A site built mostly from beta strands asks a binder to cover exposed hydrophobic side chains while satisfying the polar groups among them. The target here, a DUF3598 domain-containing protein from bacteria, presented such a mixture of aromatic rings, aliphatic groups and charges. All structures and outcomes below were predicted by computation, and none was tested experimentally.

Target sequence: MSNIREEMPVLVRHEGDWVGTYTLIDTTGKILDSYESHLTCQFPENGSHPYYQINRYKWSDGKQEEYEFPGSYKDNKLWFDTERIQGKAWEADDSIVILWFSYKTNPEMSLYEMIYISPDNNNRARTWHWFKNNHIFQRTLIQEERVR

Starting minibinder, 72 residues: SMTREELFELYLDLMHALLDTLAIVADKEAVEKARAEFLEELKKLETKEEFEAVLMKVQAYYREGMGKNMYI

Predicted starting complex, target first:
Amino acid sequence: MSNIREEMPVLVRHEGDWVGTYTLIDTTGKILDSYESHLTCQFPENGSHPYYQINRYKWSDGKQEEYEFPGSYKDNKLWFDTERIQGKAWEADDSIVILWFSYKTNPEMSLYEMIYISPDNNNRARTWHWFKNNHIFQRTLIQEERVR
Amino acid sequence: SMTREELFELYLDLMHALLDTLAIVADKEAVEKARAEFLEELKKLETKEEFEAVLMKVQAYYREGMGKNMYI
Repeated sequence: MSNIREEMPVLVRHEGDWVGTYTLIDTTGKILDSYESHLTCQFPENGSHPYYQINRYKWSDGKQEEYEFPGSYKDNKLWFDTERIQGKAWEADDSIVILWFSYKTNPEMSLYEMIYISPDNNNRARTWHWFKNNHIFQRTLIQEERVR
Repeated sequence: SMTREELFELYLDLMHALLDTLAIVADKEAVEKARAEFLEELKKLETKEEFEAVLMKVQAYYREGMGKNMYI
């Protein structure tokens, strides 16, 4: 198959490490929580994972969690298919990647994400829209800057 | 500065917002039991620091209830 680096040049700009703040808000705009993140986006040259993402979160109570997301490439899209979720990401223009997930164990639930990367590749702004039965019930706003 | 009553109403409102949101996707009966327990905790508090500590417990409960759905 074609090299993801050649086929998804906007996504490739995301390679590297990002630190940021996640802000959880409800449908009235109330801030419910805020926490810190460090994400690593990788495009391995060898193996079965042309894309690999590691998400690290740290909350104010000191709790930390880490999650990994291997991805595959097909038909100009990045695909995720795990035990719990399935989804895809695609390039919407030269600065925006769109992500859509559904949940295998809760098919009425989905997440839609817009990921913006700045022209100099040093800042990202991301929004998560969480849906239940086609109605939004919460949002997460994310601001990130590149490390290194 | 805020009175104890004003603090109670503020943190009660934040607790309800968190738990109302969680109840959309989680076990409603379990969330309602947790809500009652958190309410009893809030009723005993006096200082902003105490209210913040309980809110952090509610936020941790929300996080656990959302589980892997909070991460992609």

The binder met the target through helix 1, helix 3 and its C-terminal loop. Each mutant was made from, and compared with, the best design so far, called the reference.

## Mutant 1: Y62->K + Y71->F

Predicted binding after Y62->K + Y71->F was far better than that of the starting design. On helix 3, lysine kept the tyrosine's hydrogen bond to target Q138 but gave up contact with target L24. In the loop, ring 71 moved from target Y57, W59 and Y67 to target F69, F101 and W128, a nonpolar cluster suited to phenylalanine. Either change could have supplied the gain, and both were carried forward.

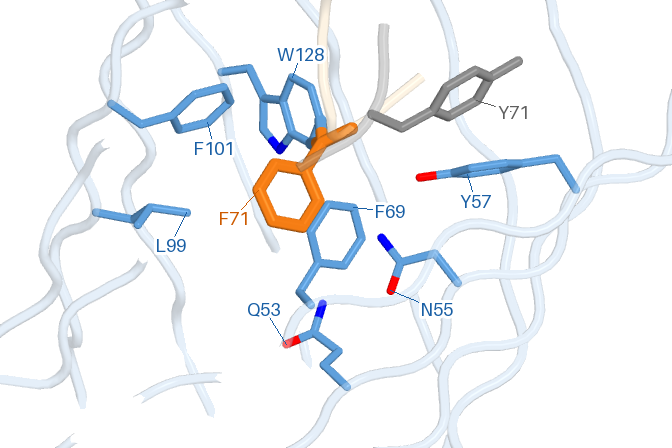
Y71->F near target Y57, F69, F101 and W128, with the old side chain gray, the new one orange and target residues blue. Here and below, any dashes link polar atoms that lie close in one sampled model; the text follows the consensus of the predictions, so the two can differ.

## Mutant 2: A17->V + I24->V

The A17->V + I24->V mutant had sharply decreased predicted affinity. In the reference, A17 lay against target K30, while I24 touched target K132 and F137 and made a backbone hydrogen bond to that lysine. The mutant could not be placed reliably. Valine favors helices less than alanine and reaches less far than isoleucine, so either change might have hurt.

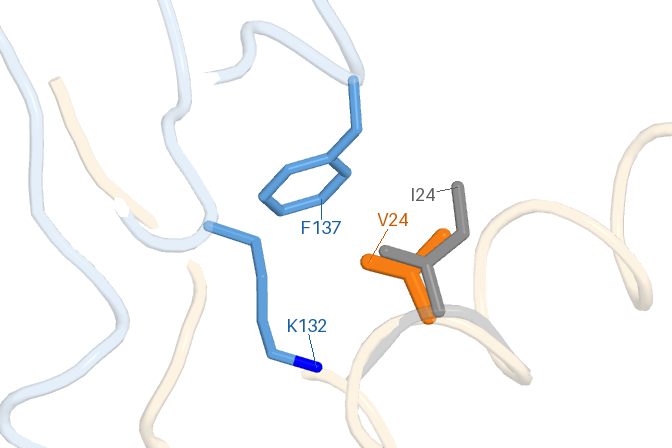
I24->V beside target K132 and F137, with the mutant laid onto the reference pose.

## Mutant 3: G67->L + K68->L

With G67->L + K68->L introduced, computed affinity fell steeply. In the loop, G67 had grazed target R84, and K68 had made a backbone hydrogen bond to it. No dependable complex emerged. Glycine permits backbone angles that leucine resists, so the loop may have lost a useful turn.

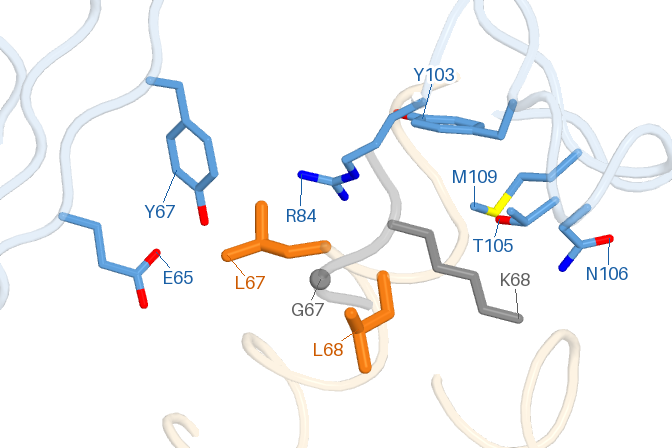
G67->L + K68->L laid onto the reference pose, near target Y67, R84 and Y103.

## Mutant 4: F71->Q + I72->L

F71->Q + I72->L seemed to hurt predicted binding badly. Residue 71 left target F69, F101 and W128 to hydrogen-bond with target Y35 and rest against target Y57. L72 kept the backbone hydrogen bond to Y57, added one to target N55, and took over F69 and F101. Neither residue now covered W128, which suggested that the new polar contacts did not repay the lost aromatic packing.

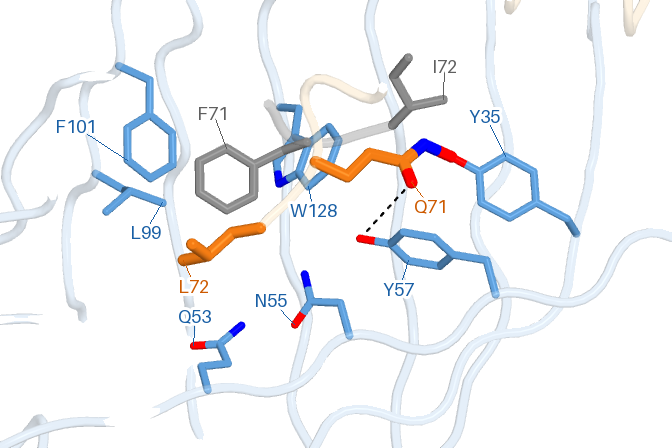
F71->Q + I72->L near target Y35, Y57, F101 and W128, with the old binder laid onto the new pose.

## Mutant 5: R63->V + M66->E

According to the model, R63->V + M66->E probably impaired recognition severely. On helix 3, R63 had leaned on target W59, though close to the like charge of target K63, and M66 had covered target W130 and F137. The mutant's placement was uncertain. Valine lacks arginine's reach, and a carboxylate would probably be costly to bury against aromatic rings.

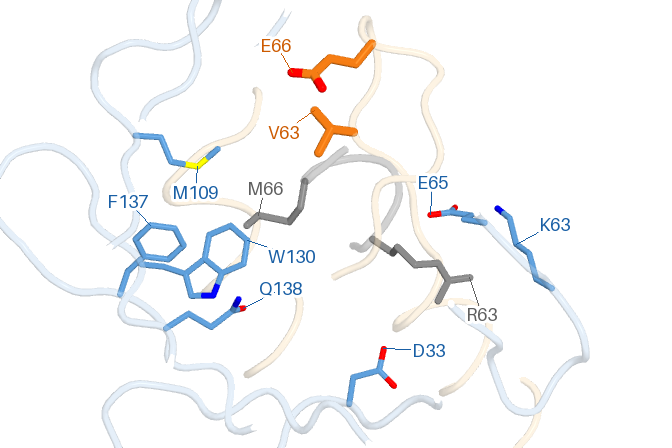
R63->V + M66->E laid onto the reference pose, near target K63, W130 and F137.

## Mutant 6: I24->K + R63->H

Modelled binding after I24->K + R63->H was far worse than that of the reference. I24 had contacted target K132 and F137, and R63 target W59, but no trustworthy arrangement remained. Lysine might have been repelled by target K132, and histidine might have been too short to replace arginine.

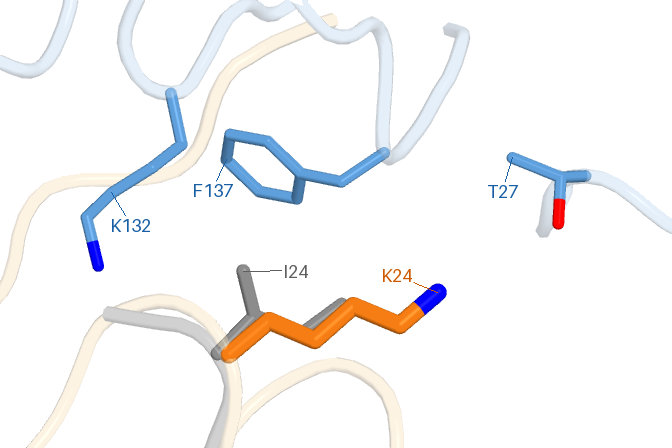
I24->K laid onto the reference pose, beside target T27, K132 and F137.

## Mutant 7: F71->Y + I72->P

The F71->Y + I72->P mutant had increased predicted affinity and became the reference. Proline kept the backbone hydrogen bond to target Y57 and occupied the target cluster of F69, F101 and W128. Ring 71 moved from there to target Y35, W59 and Y67, and its residue formed a backbone hydrogen bond to target R84. Binder R63 also gained contact with target K63. The pair may have helped by covering both aromatic patches with a stiffer tail.

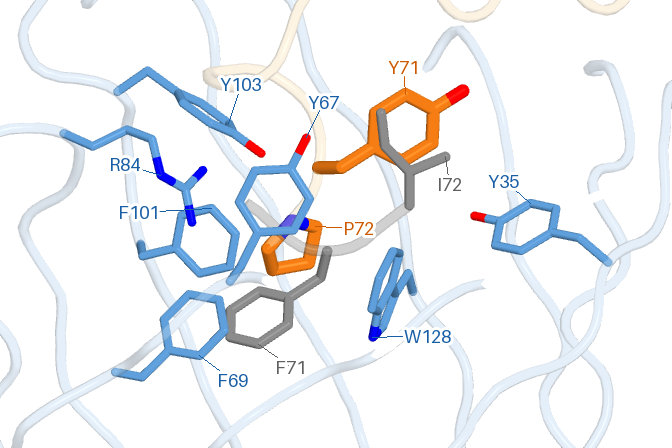
F71->Y + I72->P near target Y35, Y67, F69, F101 and W128, with the old binder laid onto the new pose.

## Mutant 8: L18->M + K68->V

With L18->M + K68->V introduced, expected affinity dropped greatly. L18 had rested on target L32, while K68 had lain along target Y67 and made a backbone hydrogen bond to target R84. The complex was too uncertain to interpret, although branched valine might have distorted the loop.

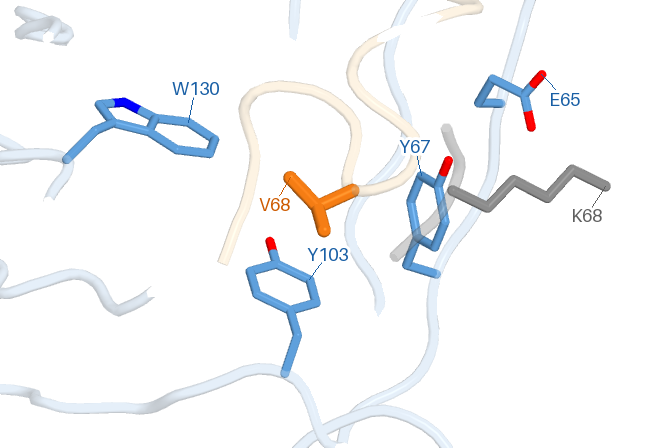
K68->V laid onto the reference pose, near target E65, Y67, Y103 and W130.

## Mutant 9: K62->F + N69->S

K62->F + N69->S appeared very damaging to predicted binding. K62 had hydrogen-bonded to target Q138. N69 had touched target R84 and Y103, with hydrogen bonds to target Y103 and T105. No convincing bound structure was found. Phenylalanine has no side-chain donor and serine is shorter than asparagine, so lost polar contacts were a plausible cause.

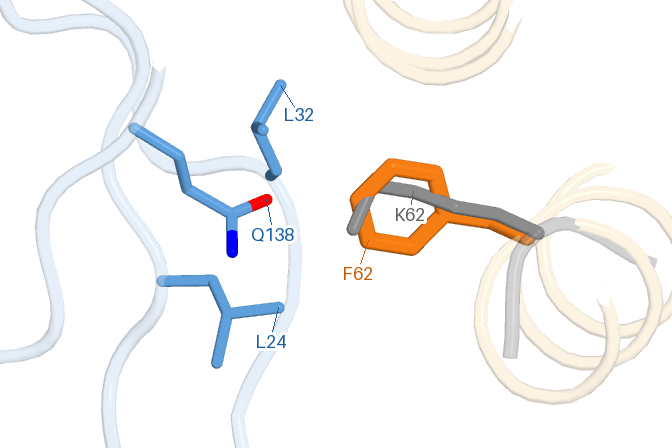
K62->F laid onto the reference pose, near target L24, L32 and Q138.

## Mutant 10: L14->K + R63->K

In the model, L14->K + R63->K probably weakened recognition greatly. L14 had touched target K30, and R63 had lain against target W59 and K63 while forming a salt bridge with target D61. The mutant's position was unresolved. Lysine preserved the charge of binder residue 63 but lacked the flat guanidinium group that may have suited this patch.

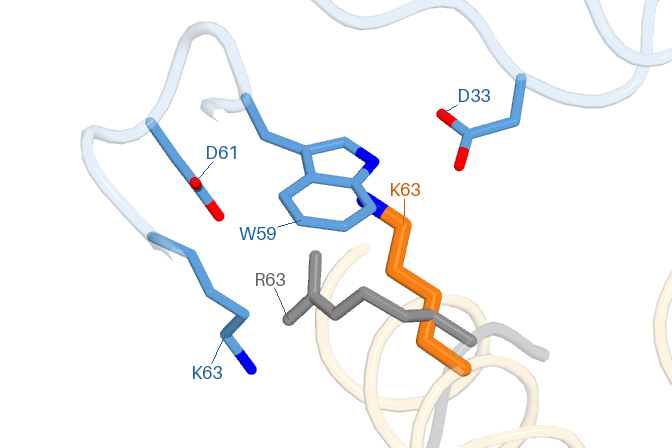
Binder R63->K near target D33, W59, D61 and K63.

## Mutant 11: L14->K + L18->V

Predicted binding after L14->K + L18->V was better, and this mutant became the reference. V18 still touched target L32, whereas K14 left target K30 and found no lasting partner. Binder N69 lost its hydrogen bond to target T105. These contacts did not explain the gain. Because L14->K was tolerated here, R63->K became the likelier cause of the previous loss.

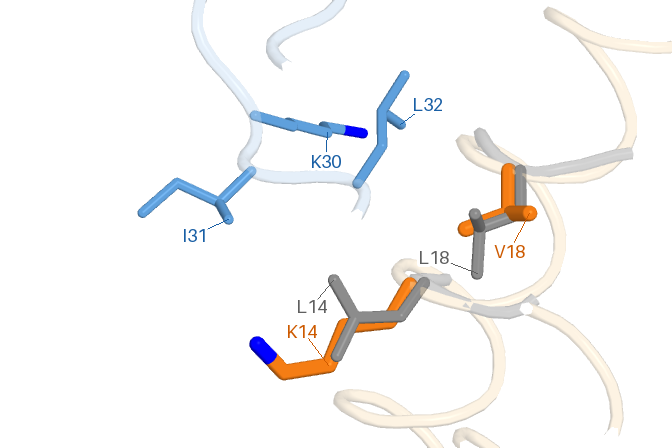
L14->K + L18->V beside target K30, I31 and L32.

## Mutant 12: M66->H + M70->R

The M66->H + M70->R mutant had much lower computed affinity. M66 had only brushed target W130 and F137, while M70 in the loop had rested on target Y35. The binder could no longer be located with confidence. Both changes put polar groups near aromatic surfaces that may have preferred flexible, nonpolar methionine.

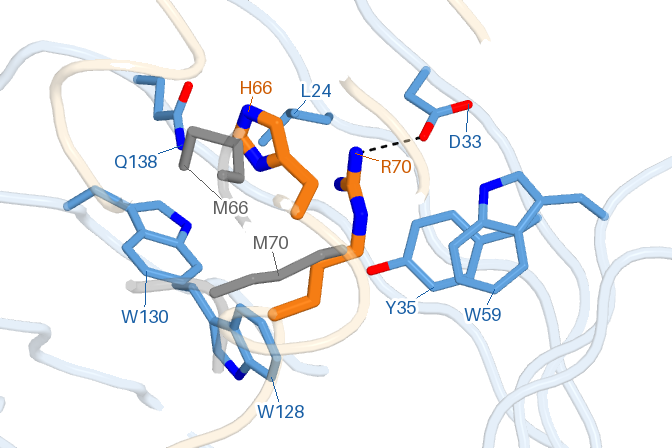
M66->H + M70->R near target Y35, W59, W128 and W130.

## Mutant 13: D13->P + Y71->W

With D13->P + Y71->W introduced, predicted affinity fell sharply. D13 had formed a salt bridge with target K30. In this reference, Y71 had occupied target F69, F101 and W128 and made a backbone hydrogen bond to target Y103. The new contacts could not be established. Proline might have disrupted helix 1, and tryptophan might have overfilled the cluster.

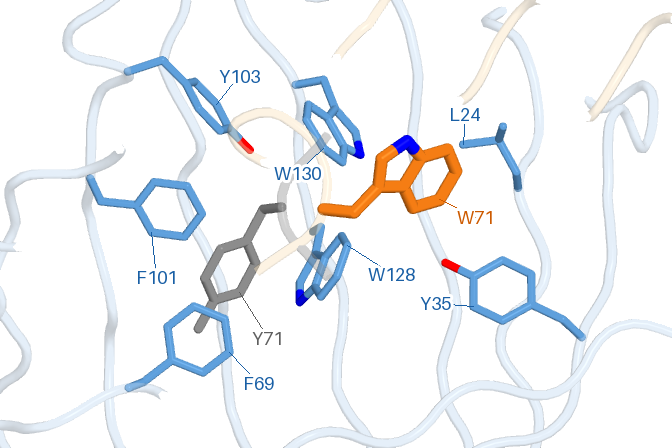
Y71->W among target F69, F101, Y103 and W128.

## Mutant 14: A17->K + R63->A

A17->K + R63->A seemed to harm modelled binding severely, leaving no credible complex. A17 had sat against target K30, where lysine would add bulk and a like charge. Alanine could not reproduce the salt bridge from R63 to target D61, and probably could not reach target W59 and K63.

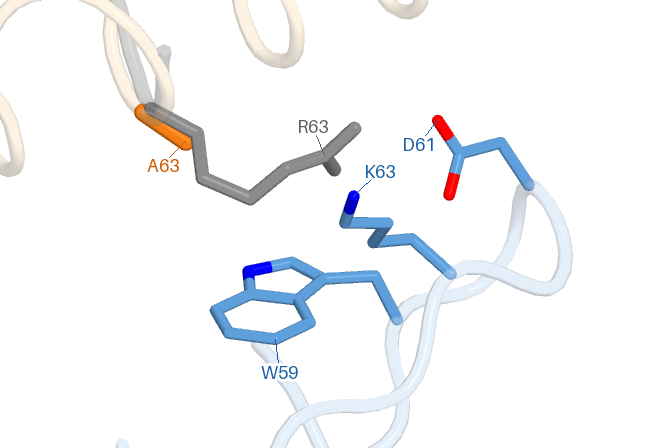
R63->A laid onto the reference pose, beside target W59, D61 and K63.

## Mutant 15: V18->W + K68->Y

By prediction, V18->W + K68->Y probably impaired recognition greatly. V18 had contacted target L32, and K68 had held target R84 through packing and a backbone hydrogen bond. The bound geometry became doubtful, perhaps because a large ring crowded one or both sites.

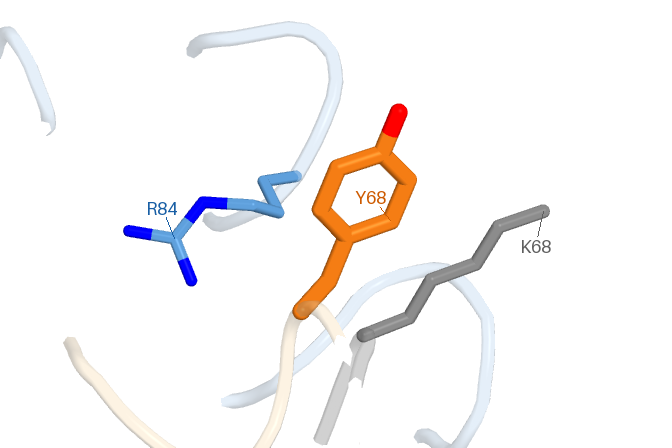
K68->Y beside target R84.

## Mutant 16: Q59->R + K68->D

Predicted binding after Q59->R + K68->D was on par with that of the reference, which was retained. On helix 3, R59 kept the hydrogen bond to the backbone of target L32 and the contact with target D33, and added a salt bridge to the latter. D68 lost the hydrogen bond to target R84 and only skimmed it and target Y103. Binder A17 and T21 also parted from target K30 and Q138, respectively. Gains and losses may have cancelled.

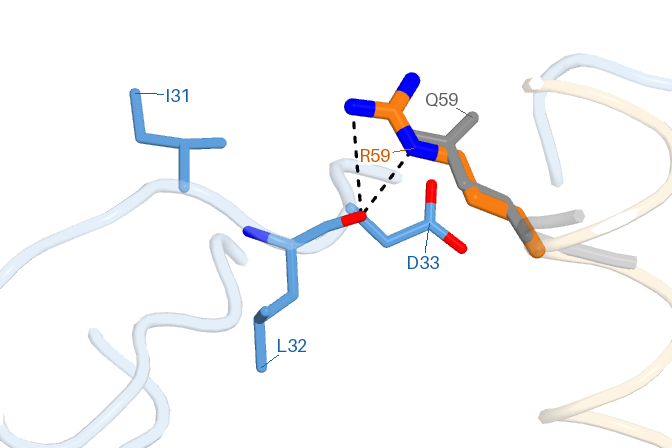
Q59->R beside target I31, L32 and D33.

## Mutant 17: D13->G + Q59->H

The D13->G + Q59->H mutant had greatly decreased predicted affinity. H59 preserved the glutamine's contacts, while adding packing against target L32 and a hydrogen bond to target D33. However, G13 lost the salt bridge to target K30, and binder M56 separated from target S60. The missing charge pair or a loosened helix 1 could have been responsible, but neither change was tested alone.

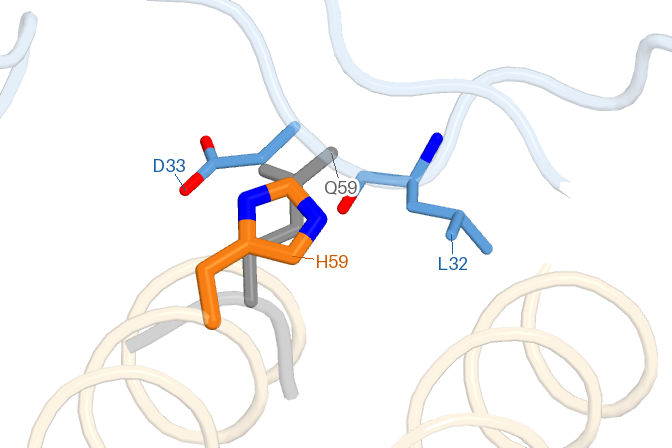
Q59->H beside target L32 and D33.

## What the predictions favored

The best design was mutant 11, predicted to bind far better than the start. It differed from the start by L14->K + L18->V + Y62->K + I72->P, position 71 having returned to tyrosine.

Final sequence: SMTREELFELYLDKMHAVLDTLAIVADKEAVEKARAEFLEELKKLETKEEFEAVLMKVQAYKREGMGKNMYP

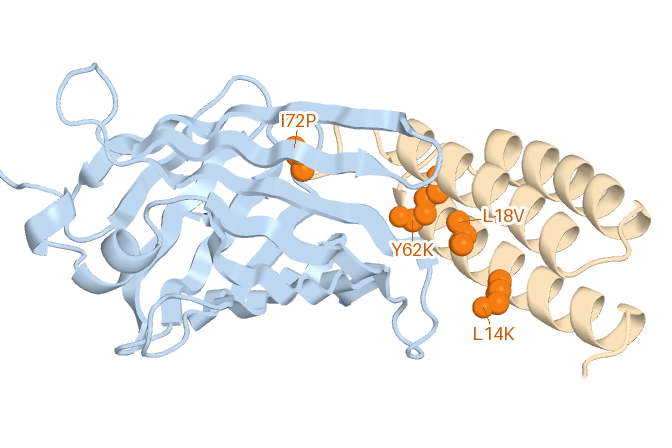
The final complex, with the target pale blue, the binder pale orange and side chains that differ from the start as orange spheres.

Because the changes came in pairs, preferences at single positions remained inferences. In the binder's loop, the predictions favored tyrosine at 71 and proline at 72 against the target's aromatic cluster, with methionine at 70 on target Y35. Backbone hydrogen bonds from binder K68 and N69 tied this loop to target R84 and Y103.

On helix 3, they favored a hydrogen-bond donor at 59 for the backbone of target L32, another at 62 for target Q138, and arginine at 63 for target W59 and D61. Every mutant that replaced this arginine fared far worse. On helix 1, they favored aspartate at 13 and alanine at 17 beside target K30, a compact aliphatic residue at 18 on target L32, and hydrophobic residues at 24 and 25 against target F137. Position 14 tolerated lysine.

The predictions argued against proline or glycine at 13, larger residues at 17, tryptophan at 18 or 71, hydrophobic replacements at 67 and 68, and strongly polar side chains at 66, 70 or 71, where the binder faced the target's aromatic rings.